# Mutating a nanobody against an archaeal ArnR1-like domain

The target is an archaeal ArnR1-like winged helix-turn-helix domain: MHYKREGLDIIMMLLSSMKERRTITQIMHAARLDTRTSSKYVQILLKRGLIERIDDGGGRVCYNITEKGSRFLLLCEELKNILKDNASEEISLIYI

The starting binder is a nanobody (VHH): QVQLQESGGGLVQAGGSLRLSCAASGSISLIIEAGWYRQAPGKQRELVAHSLDPDFTNYADSVKGRFTISRDNAKNTVYLQMNSLKPEDTAVYYCNAVAILDTGAARLYWGQGTQVTVSS

Predicted structure:
Amino acid sequence: MHYKREGLDIIMMLLSSMKERRTITQIMHAARLDTRTSSKYVQILLKRGLIERIDDGGGRVCYNITEKGSRFLLLCEELKNILKDNASEEISLIYI
Amino acid sequence: QVQLQESGGGLVQAGGSLRLSCAASGSISLIIEAGWYRQAPGKQRELVAHSLDPDFTNYADSVKGRFTISRDNAKNTVYLQMNSLKPEDTAVYYCNAVAILDTGAARLYWGQGTQVTVSS
């Protein structure tokens, strides 16, 4: 089955990177994404309440993981561990 | 630099309608979020409407069903359609937006405000 593994893996990577306050440029660098793709993921994560916007004053915008986001990330990691087999370590979820 | 400019405010009778516009000028790649806020005399600024995309909007309870936020990304313009206006809607209305600049940076911008006055 061919699946777009980047969807869930990207979300998990973004959430992990946002355990500390991050600008969108730092998020782009951490996930190796372009501006538009990073913006779309940021919108998705905001919409689901997994991250929040933090205003640093002077107009600079940062994002940080929420308590809900941290729980989501932990559960995603547990799910992947349950599905993982040492002989076939890469398991992609069909949808997110 | 990037500037937000509100327009469309004014004096209107109770029960009437106004459409506010907020035009973003400057080198903007896209708008991530947009919002409308208002501040009545002697009160704190409060959220009126917020949009992440056309299908995800949030409104203050006092304006739900009467106000609609929308935007035109081609024009980098955010709108607030205000229907069934009441005297308590009288305030200075401010827009804000989180915009990604052509340089790739994301920044929050505020407009200067536009007065809305609803008379009985």

Numbering runs sequentially along each chain, without an antibody scheme. The site includes the target's helical residues Ile24, Thr25, Met28, Thr35, Ser39, Gln43, Leu46 and Lys47, strand residues Arg53 and Tyr63, and a loop carrying Gly59, Arg60 and Val61.

All structures and binding effects here come from computation, not experiment. Each mutant is made from, and compared with, the template: the best nanobody so far.

## 1. Asp53 to Gln, Phe56 to Ile

In the nanobody's CDR2, Asp53 forms a salt bridge with target Lys47, and Phe56 rests against the same lysine. The mutant is predicted to bind worse and is dropped. It has no reliable pose, and either the lost charge or the lost ring could be responsible.

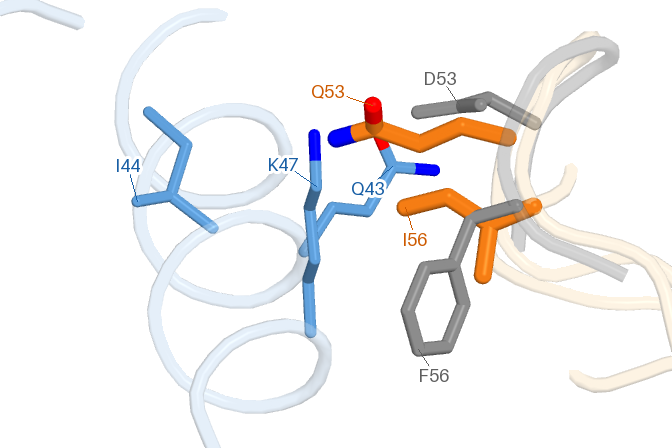
Asp53 to Gln and Phe56 to Ile near target Gln43, Ile44 and Lys47, with old side chains gray, new ones orange and target residues blue. These views use one predicted model apiece and draw its polar contacts as dashes; the text counts only contacts that most of the models share.

## 2. Asp53 to Ser

This mutation removes the salt bridge to target Lys47 alone. Predicted binding is about the same, so the template stays. Ser53 makes no lasting contact, while nanobody Ala106 gains one with target Val61. The bridge seems dispensable, perhaps because water competes for these charges.

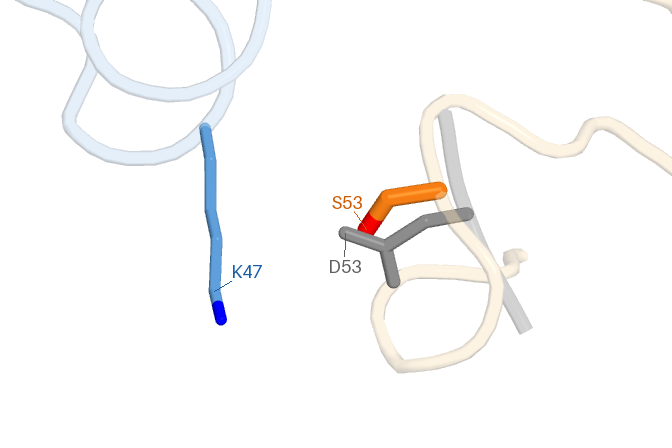
Asp53 to Ser beside target Lys47.

## 3. Glu33 to Asp, Ile100 to His

Glu33 in CDR1 pairs with target Arg53, and Ile100 in CDR3 lies against target Ile24 and Thr35. Together the mutations are predicted to bind worse and are discarded. No dependable pose emerges. Aspartate may be too short, or histidine too polar, but the two cannot be separated.

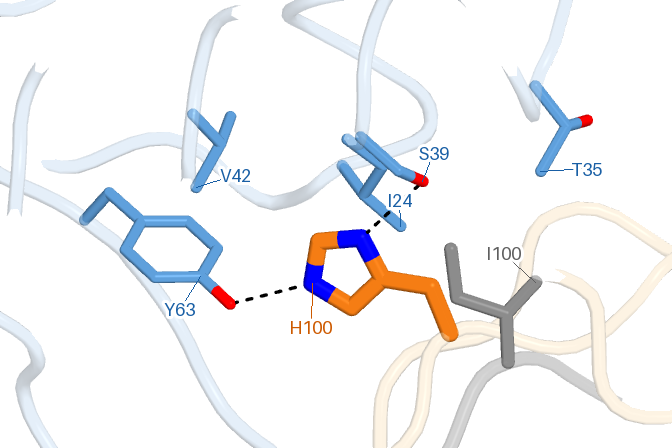
Ile100 to His among target Ile24, Thr35, Ser39, Val42 and Tyr63.

## 4. Ile100 to Val

Here Ile100, touching target Ile24 and Thr35, loses one carbon. This mutant is predicted to bind better and becomes the template. Val100 keeps the Ile24 contact, and its smaller branched side chain may let the loop settle more comfortably.

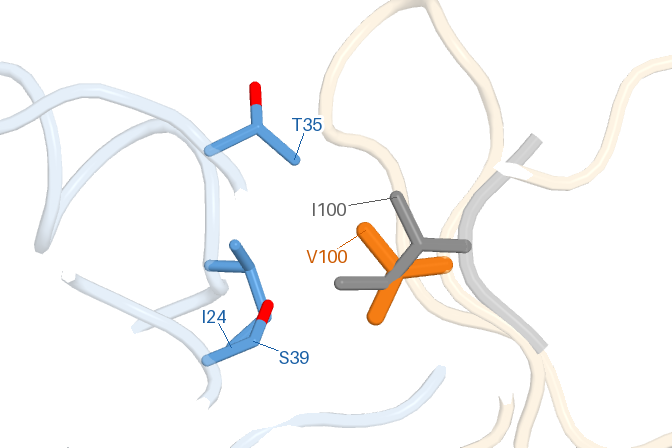
Ile100 to Val near target Ile24, Thr35 and Ser39.

## 5. Ala106 to Leu

Ala106 in CDR3 touches target Ile24 and shares a backbone hydrogen bond with target Val61. With leucine, the nanobody is predicted to bind far worse, so alanine stays. The pose is uncertain, but backbone pairing this close probably leaves little room.

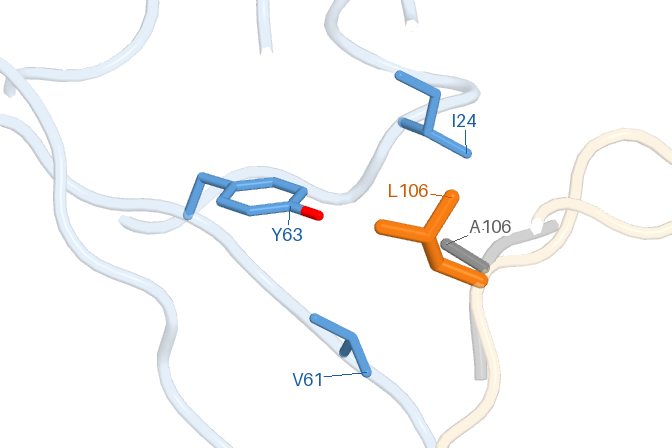
Ala106 to Leu beside target Ile24, Val61 and Tyr63.

## 6. Arg107 to Met

Arg107 in CDR3 hydrogen-bonds to the backbone of target Gly58 and leans on Gly59. Methionine leaves predicted binding essentially unchanged and is not adopted. It lies along target Gly59 and Arg60, where packing may offset the lost hydrogen bond.

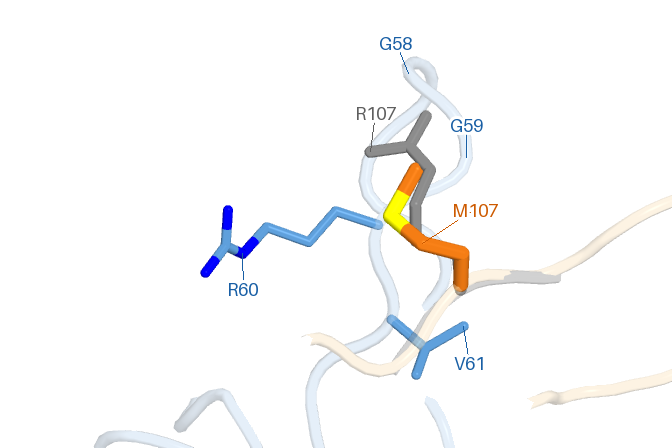
Arg107 to Met along target Gly58, Gly59, Arg60 and Val61.

## 7. Ile31 to Ser

Ile31 in CDR1 only grazes target Gln43. The serine mutant is predicted to bind worse and is set aside. The nanobody docks differently, with Ser31 brushing target Thr35. Such faint contacts explain little; isoleucine may support the loop's shape.

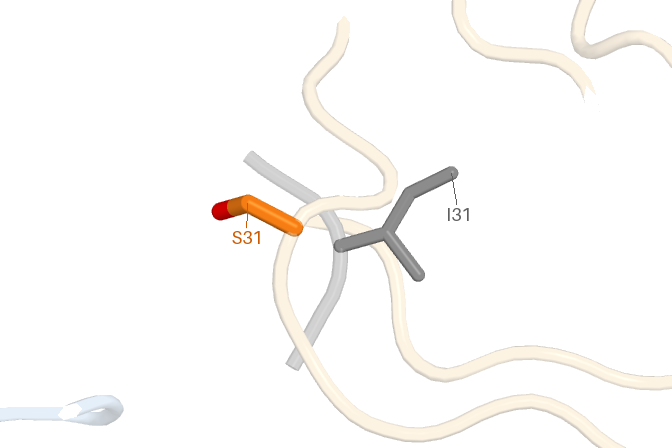
Ile31 to Ser, with the old binder laid onto the new pose and no target residue close enough to draw.

## 8. Leu52 to Met

Leu52 in CDR2 nestles against target Leu46 and Lys47, and its backbone hydrogen-bonds to target Gln43. Methionine is predicted to bind much worse, and the template stands. No trustworthy pose results; a flexible, unbranched chain may fit this patch less snugly.

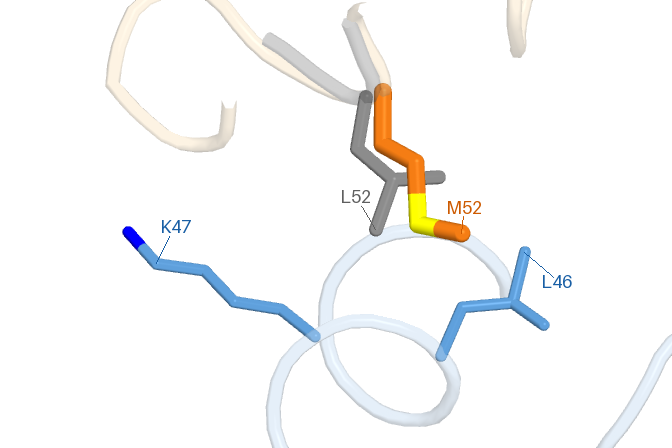
Leu52 to Met near target Leu46 and Lys47, with the mutant laid onto the earlier design's pose.

## 9. Val98 to Asp

Val98 in CDR3 sits against target Arg53 and Val61. The mutant is predicted to bind worse, so valine remains. The pose changes, leaving Asp98 just within reach of target Thr25. Despite the nearby arginine, burying a charge against Val61 is probably costly.

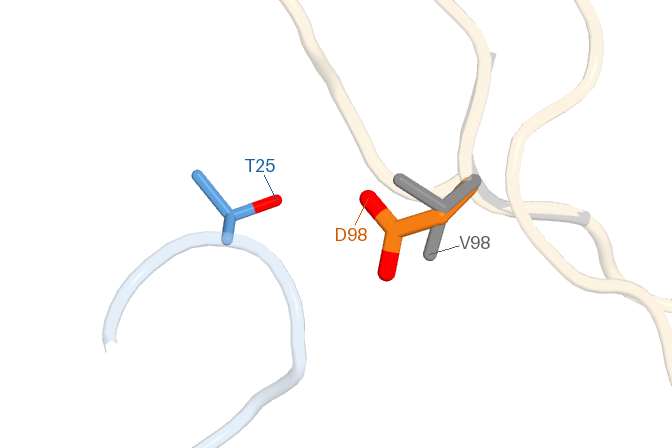
Val98 to Asp near target Thr25, with the old binder laid onto the new pose.

## 10. Ala105 to Glu, Arg107 to Tyr

In CDR3, Ala105 scarcely reaches target Thr25, while Arg107 contacts target Gly58 and Gly59. The pair is predicted to bind better, and both mutations enter the template. Glu105 hydrogen-bonds to target Thr25, and Tyr107 covers target Gly59 and Arg60. Swapping a positive charge for a negative one may suit this arginine-bearing loop, though neither mutation is tested alone.

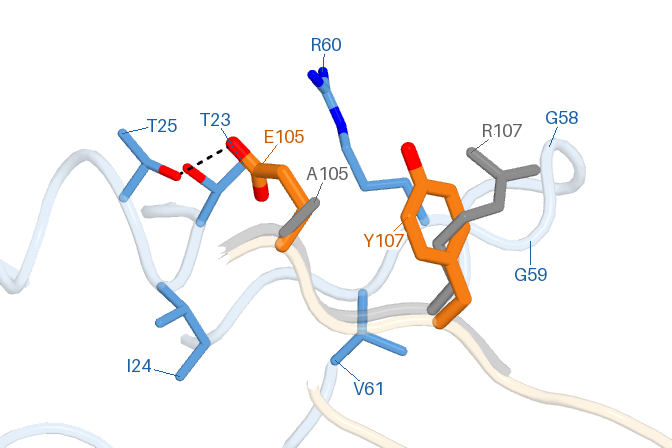
Ala105 to Glu and Arg107 to Tyr near target Thr23, Ile24, Thr25 and the Gly58 to Val61 stretch.

## 11. Ser29 to Gln, Gly104 to Pro

Ser29 in CDR1 has no stable target contact, and Gly104 in CDR3 skims target Ile24, Thr25 and Met28. This mutant is predicted to bind better and takes over as template. Gln29 reaches target Thr35, and Pro104 rests on target Met28. Nearby, Glu105 gains packing against target Thr23 and Arg60, and Ala106 against Ile24. Proline may stiffen the loop helpfully, but the gain belongs to the pair.

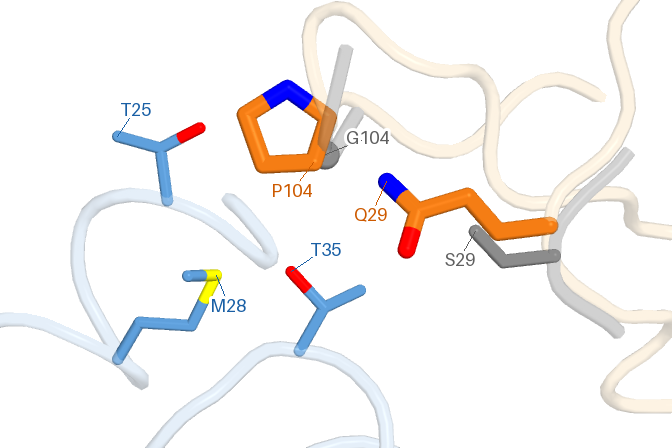
Ser29 to Gln and Gly104 to Pro near target Thr25, Met28 and Thr35.

## 12. Asp53 to Ser, Ala106 to Leu

Nanobody Asp53 now barely meets target Lys47, while Ala106 still contacts target Ile24 and Val61. The combination is predicted to bind far worse and is rejected. It yields no credible pose, and the earlier single mutants point to leucine as the likely cause.

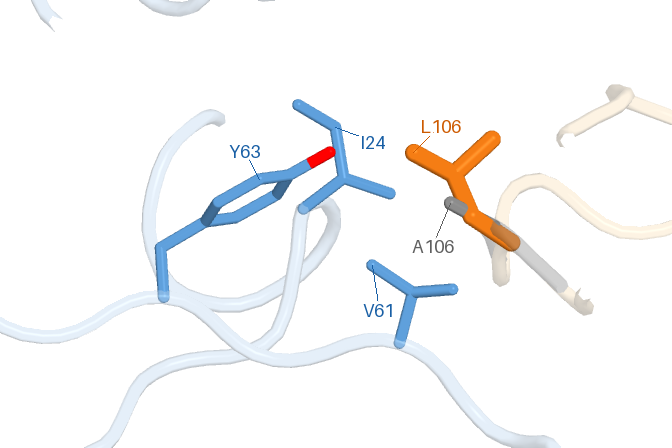
Ala106 to Leu near target Ile24, Val61 and Tyr63.

## 13. Ala106 to Leu

Ala106, against target Ile24 and backbone-bonded to Val61, now changes alone. Again the nanobody is predicted to bind far worse, and alanine is kept. Leu106 retains both contacts and adds target Tyr63, while Pro104 gains a backbone hydrogen bond to target Thr25. However, nanobody Gln29, Leu30 and Val98 lose their packing on target Thr35, Arg36 and Arg53, respectively. The extra bulk seems to lever other parts away.

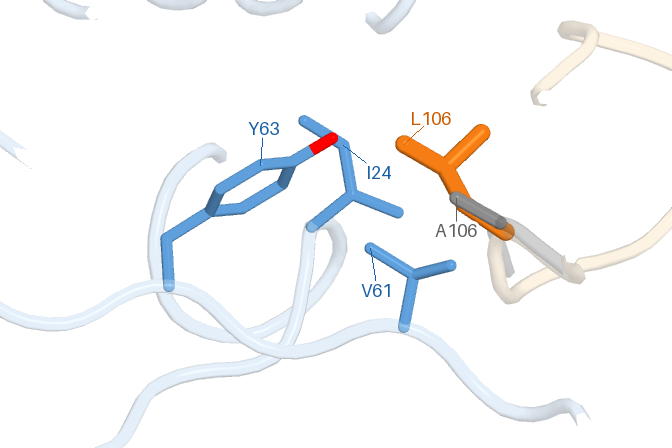
Ala106 to Leu with target Ile24, Val61 and Tyr63.

## 14. Asp53 to Ser

Nanobody Asp53, in marginal contact with target Lys47, is also changed alone. The mutant is predicted to bind about as well as the template, which stays. Ser53 has no persistent partner, again suggesting that the aspartate contributes little.

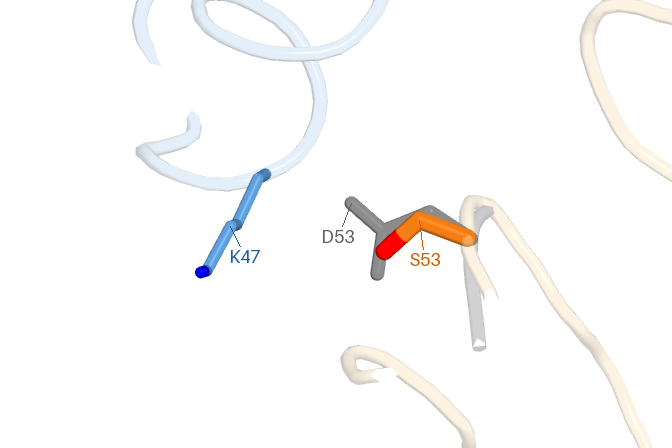
Asp53 to Ser near target Lys47.

## 15. Leu108 to Ser

Leu108 in CDR3 shares a backbone hydrogen bond with target Gly59. Serine is predicted to bind worse and is not kept. The bond survives, so contacts do not explain the loss; leucine may help hold CDR3 in shape.

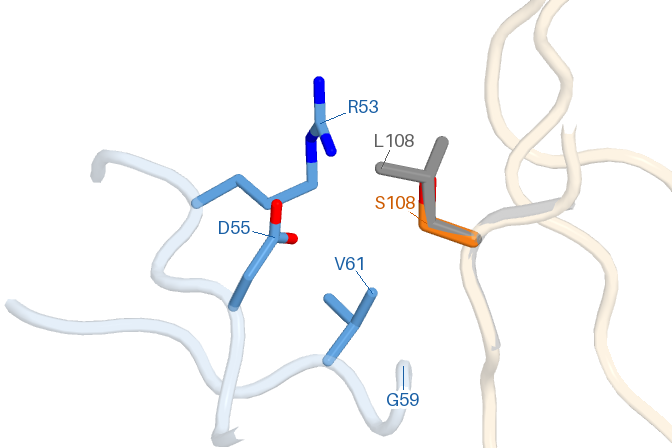
Leu108 to Ser near target Arg53, Asp55, Gly59 and Val61.

## 16. Leu52 to Met, Pro104 to Val

Nanobody Leu52 engages target Gln43, Leu46 and Lys47, and Pro104 touches target Met28. This mutant is predicted to bind much worse and is discarded. Both new residues keep those contacts, and Asp53 regains its salt bridge, but nanobody Ile32 slips off target Ser39 and Ala106 off Ile24. Methionine is suspect, having fared badly alone; valine's share is unknown.

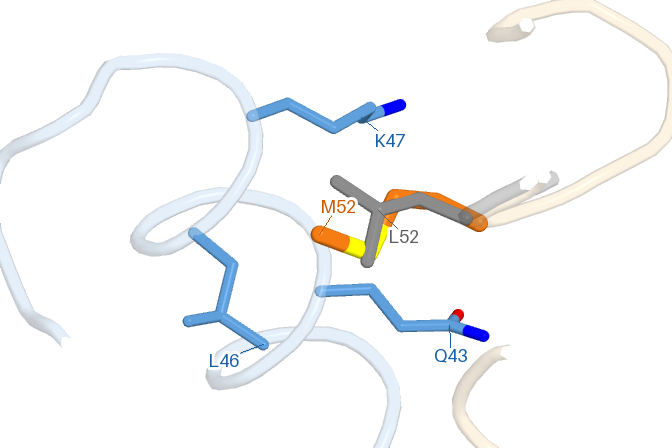
Leu52 to Met beside target Gln43, Leu46 and Lys47.

## 17. Ile32 to Phe

Ile32 in CDR1 lies on target Ser39, with its backbone hydrogen-bonded to target Gln43. Phenylalanine is predicted to bind far worse, so isoleucine stays. Phe32 keeps these contacts and reaches target Ile24, but nanobody Gln29 and Leu30 lose target Thr35 and Arg36. The ring probably pushes CDR1 off the helix.

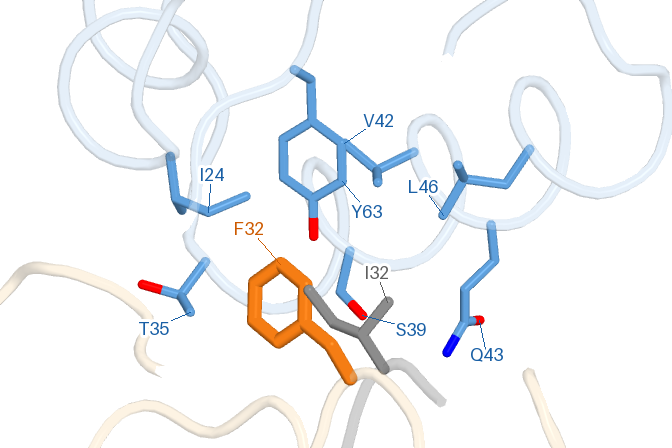
Ile32 to Phe among target Ile24, Thr35, Ser39, Val42, Gln43, Leu46 and Tyr63.

## 18. Leu108 to Trp

Nanobody Leu108, backbone-bonded to target Gly59, gives way to a much larger residue. The mutant is predicted to bind worse and is dropped. Trp108 keeps the bond and covers target Arg53 and Val61, but nanobody Val98 loses Arg53 and Ala106 loses Ile24, suggesting crowding.

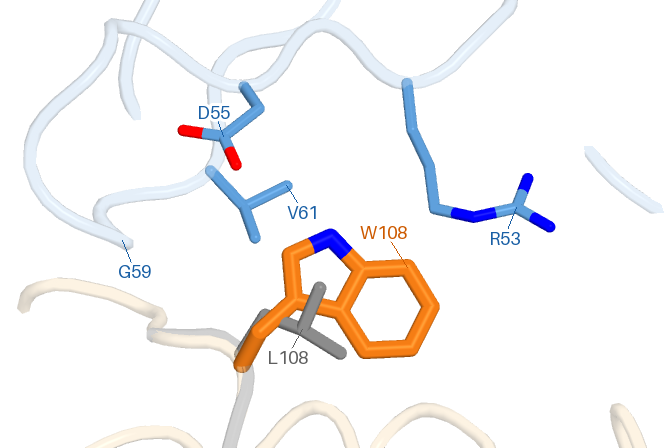
Leu108 to Trp near target Arg53, Asp55, Gly59 and Val61.

## 19. Leu108 to Phe

A single ring now replaces Leu108, the backbone partner of target Gly59. It too is predicted to bind worse, leaving the template unchanged. Phe108 keeps the bond and touches target Arg53 and Val61, and nanobody Asp53 bridges to target Lys47 again. These gains leave the outcome unexplained; leucine may simply fit CDR3 best.

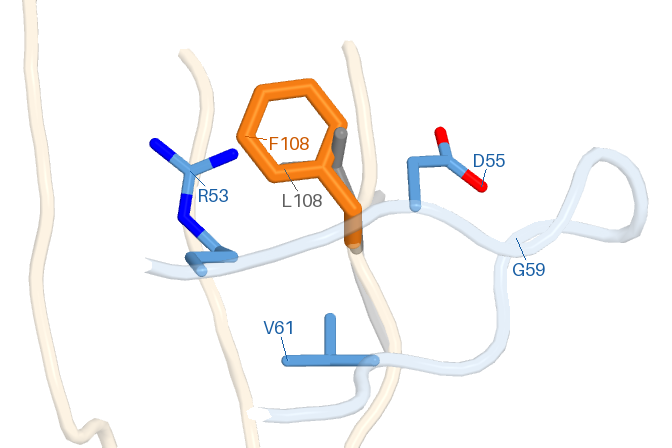
Leu108 to Phe near target Arg53, Asp55, Gly59 and Val61.

## The final design

Mutant 11 is the best overall: QVQLQESGGGLVQAGGSLRLSCAASGSIQLIIEAGWYRQAPGKQRELVAHSLDPDFTNYADSVKGRFTISRDNAKNTVYLQMNSLKPEDTAVYYCNAVAVLDTPEAYLYWGQGTQVTVSS

It carries Ser29 to Gln, Ile100 to Val, Gly104 to Pro, Ala105 to Glu and Arg107 to Tyr. It is predicted to bind far better than the start, with a confidently modelled interface.

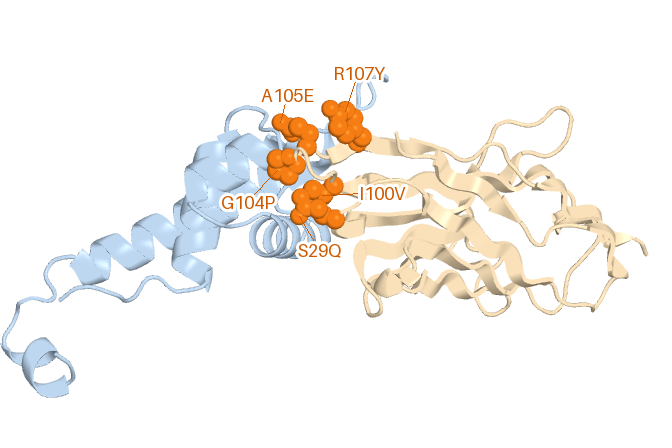
The final complex, with the target pale blue, the binder pale orange and side chains that differ from the start as orange spheres.

## What this target wants

The predictions favor a CDR3 that pairs its backbone with target Val61 and Gly59 through a small Ala106 and a medium, aliphatic Leu108. Compact hydrophobic residues suit the surrounding surface: Val98 on target Arg53 and Val61, and Val100, which ends up on target Thr35. Glu105, hydrogen-bonded to target Thr23 and Thr25, is favored together with Tyr107, as is Pro104 together with Gln29.

Along the target's Ser39 to Lys47 helix, the predictions favor branched Ile32 and Leu52, both backbone-bonded to target Gln43, with Ile31 retained. Nanobody Glu33 on target Arg53 and Phe56 on target Lys47 remain in the interface but are never tested alone. Nanobody Asp53 appears optional.

The predictions argue against extra bulk at nanobody positions 32 and 106, methionine at 52, aspartate at 98, and serine or aromatic rings at 108. A larger side chain that adds contacts here often costs its neighbors theirs.